# Shaping a minibinder against PilZ

The target is the pilus assembly protein PilZ from Cellvibrionaceae: MNNQPPSSEQRQEYRLNSHETVFIELASASHDGQQPEEILVSQSVDISANGLQVLVNQPLEMNRILPVAVSLEDLETPINLITEVKWIIADETNEQWMVGLALLESDDTRLGEWKHLIAQRLLDTPE

The starting design is a 69-residue minibinder: QRRKEFRDALFNFLFEADKEFKKELKELKEAGIVSEEAVKIIEQEFLQILSYKAKNFSDFRYFIDLISQ

Predicted starting complex, target first:
Amino acid sequence: MNNQPPSSEQRQEYRLNSHETVFIELASASHDGQQPEEILVSQSVDISANGLQVLVNQPLEMNRILPVAVSLEDLETPINLITEVKWIIADETNEQWMVGLALLESDDTRLGEWKHLIAQRLLDTPE
Amino acid sequence: QRRKEFRDALFNFLFEADKEFKKELKELKEAGIVSEEAVKIIEQEFLQILSYKAKNFSDFRYFIDLISQ
Repeated sequence: MNNQPPSSEQRQEYRLNSHETVFIELASASHDGQQPEEILVSQSVDISANGLQVLVNQPLEMNRILPVAVSLEDLETPINLITEVKWIIADETNEQWMVGLALLESDDTRLGEWKHLIAQRLLDTPE
Repeated sequence: QRRKEFRDALFNFLFEADKEFKKELKELKEAGIVSEEAVKIIEQEFLQILSYKAKNFSDFRYFIDLISQ
């Protein structure tokens, strides 16, 4: 009988407990440039090949598509990604929101580079 | 297009500020000037500083857009 562990179909579901600075562009309250874009500065709680978990100080909306840039210490440029808000856990007493962001495939991102970097970090992490 | 270009410029601006800050903080930690506990506090305070920089940059862009009409 086959007793193999879960297959690589869950590839890159391993998470790094990594506190990277994450810049998140929020759309203005009105459409198409009536208000300045707002950049939310946050910190990751963990990162993976397929997503980010971030702590933010204002509420976000479910299913919003948000451009982000992740600041990784060892790089000379930020990693630009497109994300979708998948879940939100509010802690309104502390004005904090834990937000799960899924990485979307898009032609204008560095998603492939992101996945390679996460894989490299997982290989470099001691047990 | 132009909106994406401004967004990318702001991201790069904030990235450079964050990178320089973390480099300097690392040097202070390695020199023994700040403790591990102090580093965590300083990093949290710096997130507020970055938020302020982002707001100022966005306000400047809004002003430029107004005068370019």

Two binder helices lie across the target's strands and neighbouring loops. Helix 1 covers a hydrophobic patch of target residues F23, I39, P67, V68 and A69, and reaches the polar T21 and S71. Helix 2 runs along the target from Q43 to P36.

All structures here are predicted, and effects on binding are computed from them rather than measured. Each round makes replacements in the baseline, the best binder so far.

## Round 1

Binder L50 rests on target F23 and V41, while R61 has no steady contact. What happens to affinity when L50M and R61K are introduced?

Predicted affinity falls. M50 keeps both partners and K61 gains none, but binder R7, F11 and A54 lose packing. The longer methionine may shift how the helices sit.

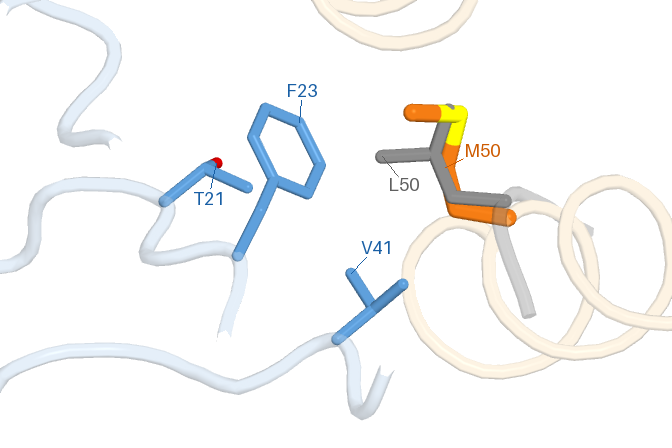
L50M is shown by target T21, F23 and V41, with the old side chain gray, the new one orange and target residues blue. These views use one predicted model apiece and draw its polar contacts as dashes; the description keeps to bonds found in a majority of the models.

## Round 2

Binder F11 covers the hydrophobic patch, F15 lies on target S71 and E76 to P78, and S51 grazes target V41. Is the F11V, F15Y, S51V variant worse at binding than the baseline?

Yes, it is predicted to be worse. No reliable pose emerges. Valine may be too small for the patch, though the other replacements could also be responsible.

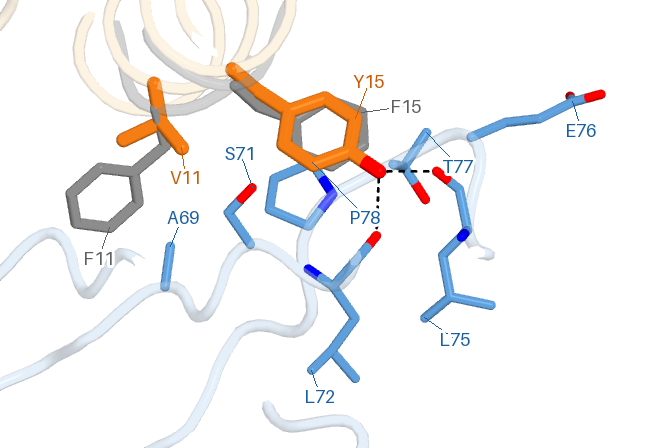
F15Y and F11V are shown with target A69, S71 and L75 to P78.

## Round 3

Binder L14 touches target F23 and I39, and L47 touches target Q43. Are L14I and L47M together favourable or unfavourable for binding?

Strongly unfavourable, in the prediction. The binder cannot be placed with confidence. Isoleucine branches close to the backbone and may fit poorly here, but its effect is not isolated.

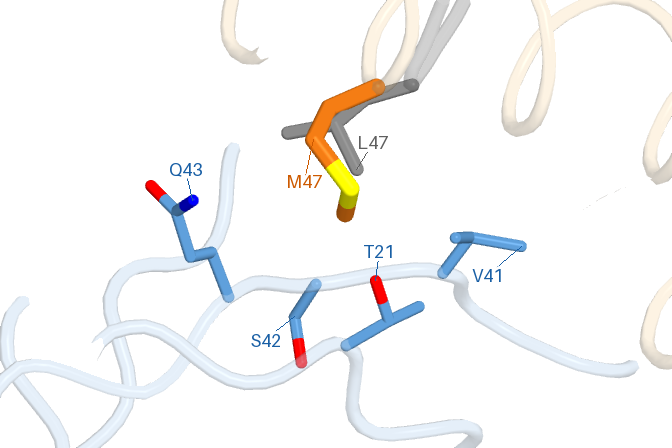
L47M is shown with target T21, V41, S42 and Q43.

## Round 4

Binder F11 sits on the patch, K19 hydrogen-bonds to the backbone of target E73 and L75, and Y62 leans on target P36. What happens to binding with F11W, K19L and Y62S?

Modelled binding probably deteriorates, and the pose is uncertain. Leucine cannot make lysine's side-chain hydrogen bonds, which is one possible cause among three changes.

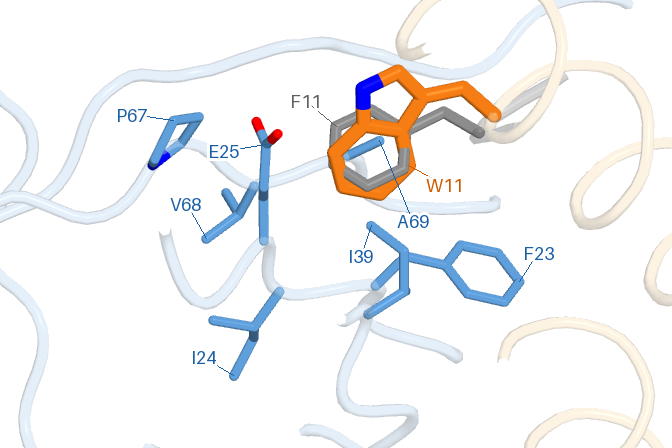
F11W is shown with target F23, I39 and P67 to A69.

## Round 5

Binder N12 brushes target P78, and F15 lies against target S71 and E76 to P78. What happens to affinity when N12V and F15H are introduced?

Predicted affinity rises, and both replacements enter the baseline. H15 keeps most of the packing and adds hydrogen bonds to target S71 and the L75 backbone, while V12 only skims the loop. A polar ring probably suits this spot, outweighing losses elsewhere such as binder R3's salt bridge to target E37.

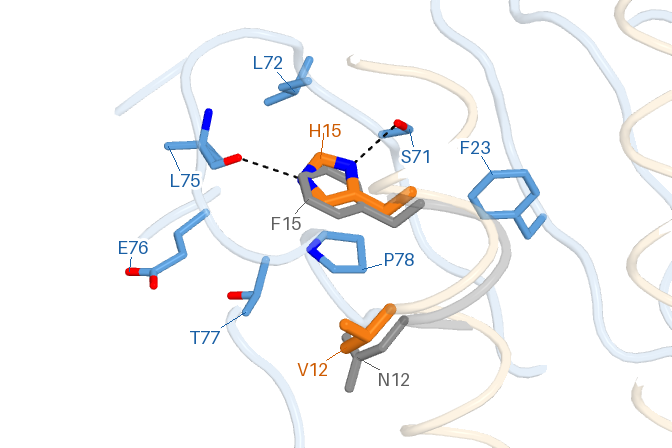
F15H and N12V are shown with target S71, L75, T77 and P78.

## Round 6

Binder F11 covers the patch. K19 and K22 both touch target E73, and hydrogen-bond to the target's L75 backbone and T21 respectively. Is the F11H, K19W, K22I variant worse at binding than the baseline?

Yes, it is predicted to be far worse, with no dependable pose. Making the patch contact more polar while removing two hydrogen-bonding lysines plausibly mismatches both surfaces.

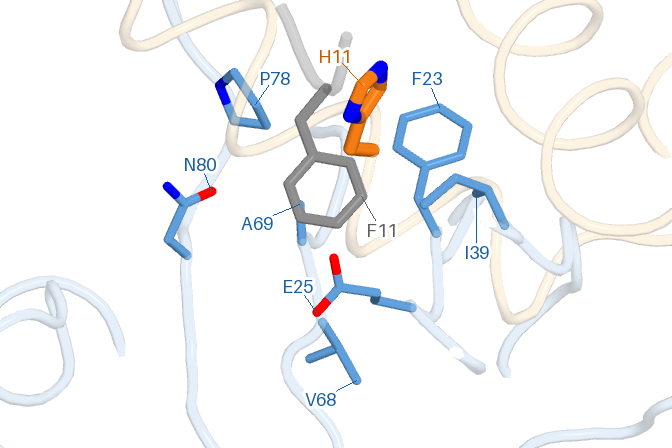
F11H is laid onto the earlier design's pose, by target F23, I39, V68 and A69.

## Round 7

Binder L10 touches target I39, V12 skims target T77 and P78, and Y62 rests on target G33 and Q34. Are L10F, V12I and Y62Q favourable or unfavourable?

Unfavourable for predicted binding. F10 still meets I39 and I12 remains marginal, but Q62 has no steady partner. Releasing that loop may be the cost, even though binder R3 regains its salt bridge.

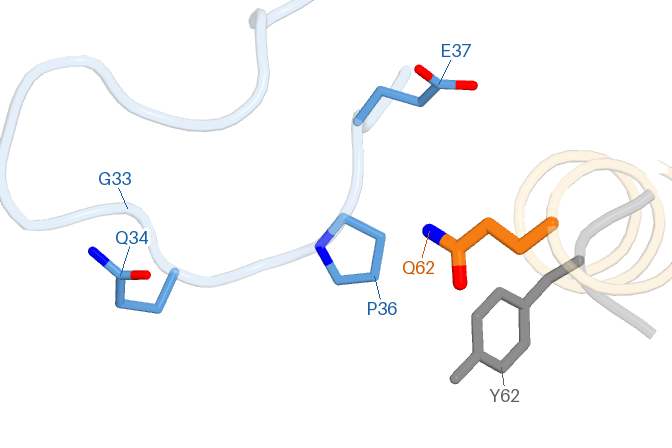
Y62Q is shown with target G33, Q34, P36 and E37.

## Round 8

Binder L47 meets target Q43, and Y62 meets target G33 and Q34. What happens to binding with L47I and Y62N?

Modelled binding probably stays level, so the baseline stands. I47 switches to target V41, while N62 makes no lasting contact. The new hydrophobic packing may offset the loss at the loop.

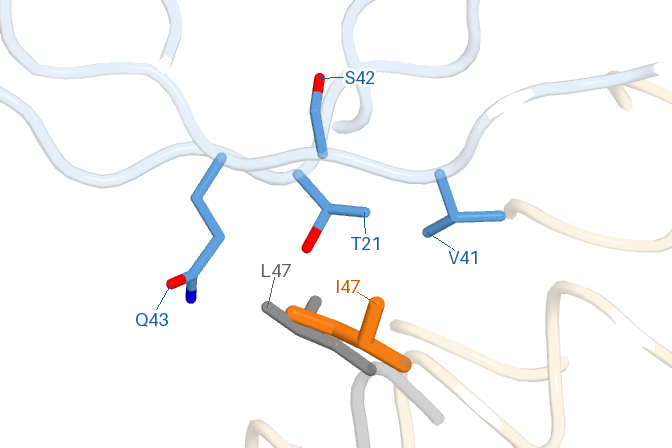
L47I is shown with target T21, V41, S42 and Q43.

## Round 9

Binder L50 sits against target V41, which S51 scarcely reaches. What happens to affinity when L50W and S51L are introduced?

Predicted affinity falls. L51 now packs against V41, but W50 has no steady contact, and binder S58 loses its hydrogen bond to the target E37 backbone. Tryptophan may be too bulky to let helix 2 settle.

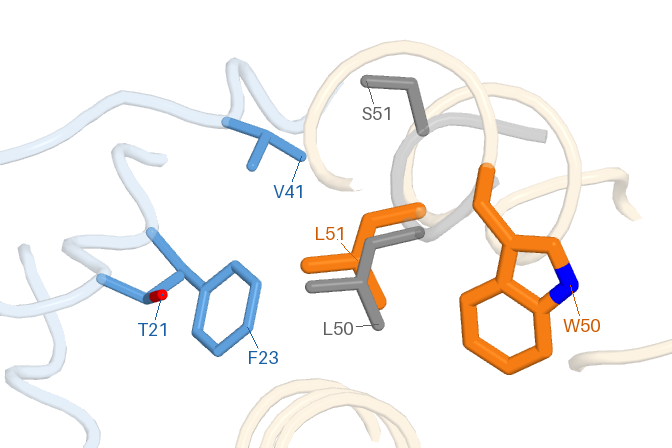
S51L and L50W are shown with target T21, F23 and V41.

## Round 10

Binder R3 contacts target A29 and H31. H15 hydrogen-bonds to target S71 and L75, and K22 to target T21. Is the R3Y, H15Y, K22Q variant worse at binding than the baseline?

Yes, the prediction is far worse and gives no trustworthy pose. Tyrosine probably cannot reproduce histidine's bonding geometry, although two other hydrogen-bonding residues change with it.

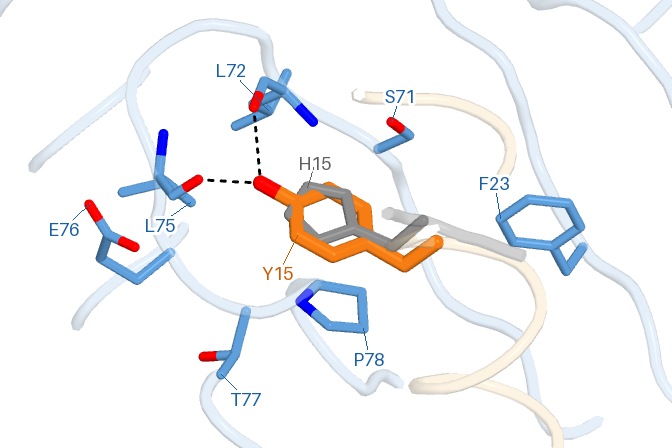
H15Y is shown with target S71, L72 and L75 to P78.

## Round 11

Binder L14 touches target F23, E16 grazes target E76, and D18 hydrogen-bonds to target T21 and S71. Are L14N, E16P and D18Q favourable or unfavourable?

Strongly unfavourable for computed binding, with no convincing placement. Proline likely disrupts helix 1, while the other replacements remove a hydrophobic side chain and alter a polar anchor.

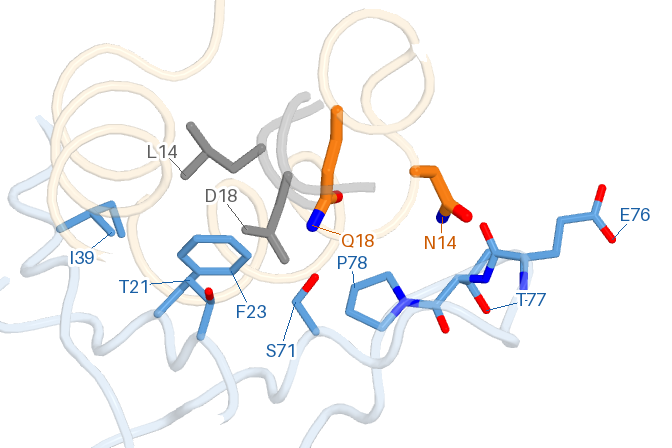
L14N and D18Q are laid onto the earlier design's pose, by target T21, F23 and S71.

## Round 12

Binder S51 just reaches target V41, and Y62 lies on target G33 and Q34. What happens to binding with S51Q and Y62H?

Modelled binding probably improves, and both join the baseline. Q51 hydrogen-bonds to the backbone of target I39 and V41 and packs against L40 and V41. H62 bonds to the target G33 backbone and touches Q34 to P36. Glutamine seems to span a gap that serine cannot, but either replacement could drive the gain.

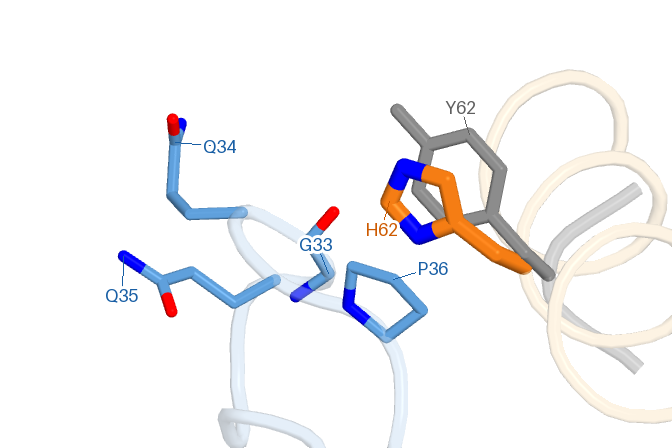
Y62H is shown with target G33, Q34, Q35 and P36.

## Round 13

Binder R3 hydrogen-bonds to target A29 and H31, F11 covers target F23, I39 and A69, and A54 also touches I39. What happens to affinity when R3D, F11L and A54V are introduced?

Predicted affinity holds steady, and the baseline is unchanged. D3 leaves the target, L11 keeps F23 and A69, and V54 meets I39. The larger valine may make up for lost contacts.

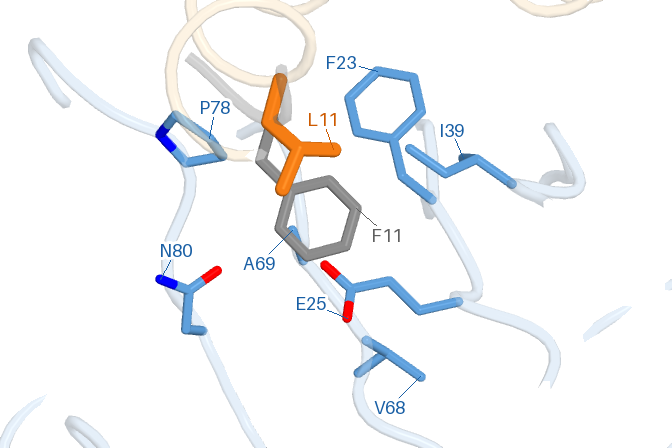
F11L is shown with target F23, I39, V68 and A69.

## Round 14

Binder F6 lies against target E37, and L50 against target V41. Is the F6H, L50F variant worse at binding than the baseline?

Yes, it is expected to bind less well. F50 adds contact with target F23, but H6 hardly reaches E37 and binder A54 loses target I39. A larger residue at 50 may again displace its neighbours, though F6H could share the blame.

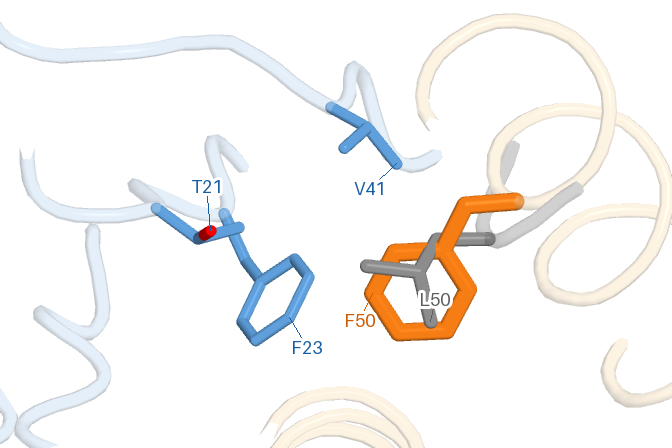
L50F is shown with target T21, F23 and V41.

## Round 15

Binder F13 and F46 have no steady target contact, while H62 holds the target loop from G33 to P36. Are F13L, F46S and H62N favourable or unfavourable?

Favourable for predicted binding, and all three are kept. L13 and S46 stay off the target. N62 retains the G33 backbone bond and touches G33 and P36, and binder L66 now meets G33 too. These small contact changes do not clearly explain the gain.

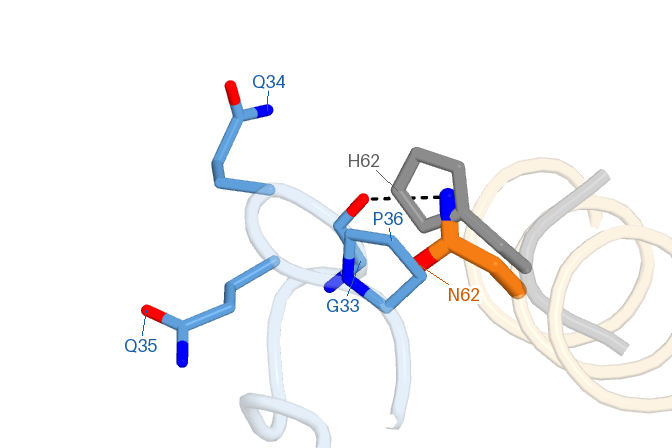
H62N is shown with target G33, Q34, Q35 and P36.

## Round 16

Binder F11 touches target F23, I39, V68 and A69, while K26 and F57 have no steady partner. What happens to binding with F11W, K26R and F57Y?

Modelled binding probably improves, and all three are carried forward. W11 extends the packing to target P67, R26 forms a salt bridge with target E73, and Y57 stays off the interface. Both new contacts plausibly help. F11W also appears in round 4, so that loss likely reflects its companions or the earlier baseline.

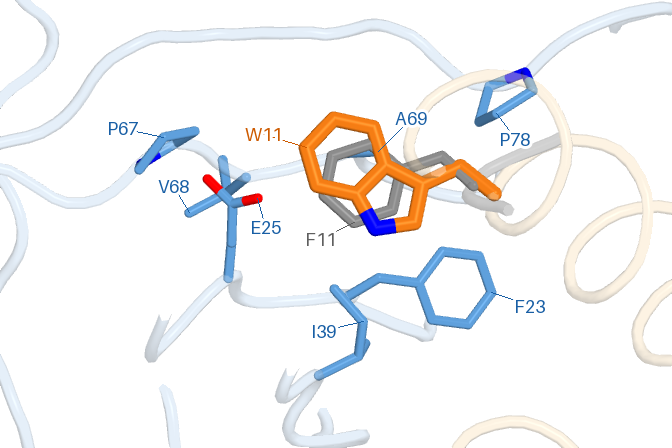
F11W is shown with target F23, E25, I39 and P67 to A69.

## The resulting design

The best design is the round 16 variant, predicted to bind far better than the start and with a confident interface. It carries F11W, N12V, F13L, F15H, K26R, F46S, S51Q, F57Y and Y62N.

Its sequence is: QRRKEFRDALWVLLHEADKEFKKELRELKEAGIVSEEAVKIIEQESLQILQYKAKNYSDFRNFIDLISQ

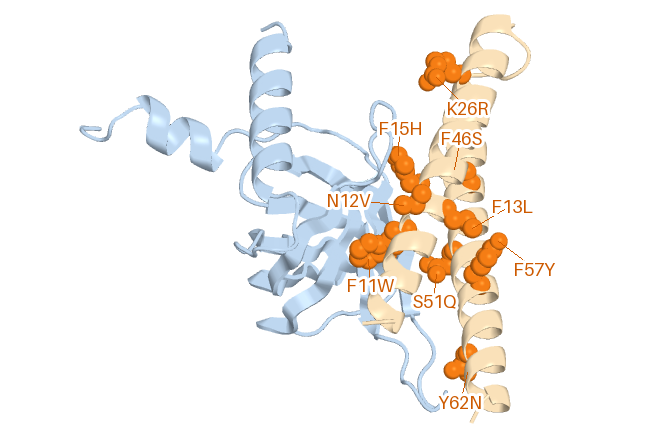
The whole final complex is shown with the target pale blue, the binder pale orange and side chains that differ from the start as orange spheres.

## What PilZ wants from a binder

Every round changes several residues, so preferences at single positions are inferences.

On binder helix 1, the predictions favour a hydrophobic centre with a polar rim. Position 11 needs a sizeable hydrophobic side chain over target F23, I39 and A69: tryptophan appears in the best design, and phenylalanine or leucine can serve. Leucine at 14 adds packing against F23. Histidine at 15 and aspartate at 18 supply hydrogen bonds around target S71, while lysines at 19 and 22 and arginine at 26 gather near target E73.

On helix 2, they favour leucine at 50 against target V41, along with polar side chains that reach the target backbone: glutamine at 51, serine at 58, and asparagine or histidine at 62.

The predictions disfavour variants with methionine or aromatic rings at 50, tyrosine at 15, valine or histidine at 11, or proline within helix 1. Variants that replace binder L14, D18, K19 or K22 also fare worse, so those residues are best kept.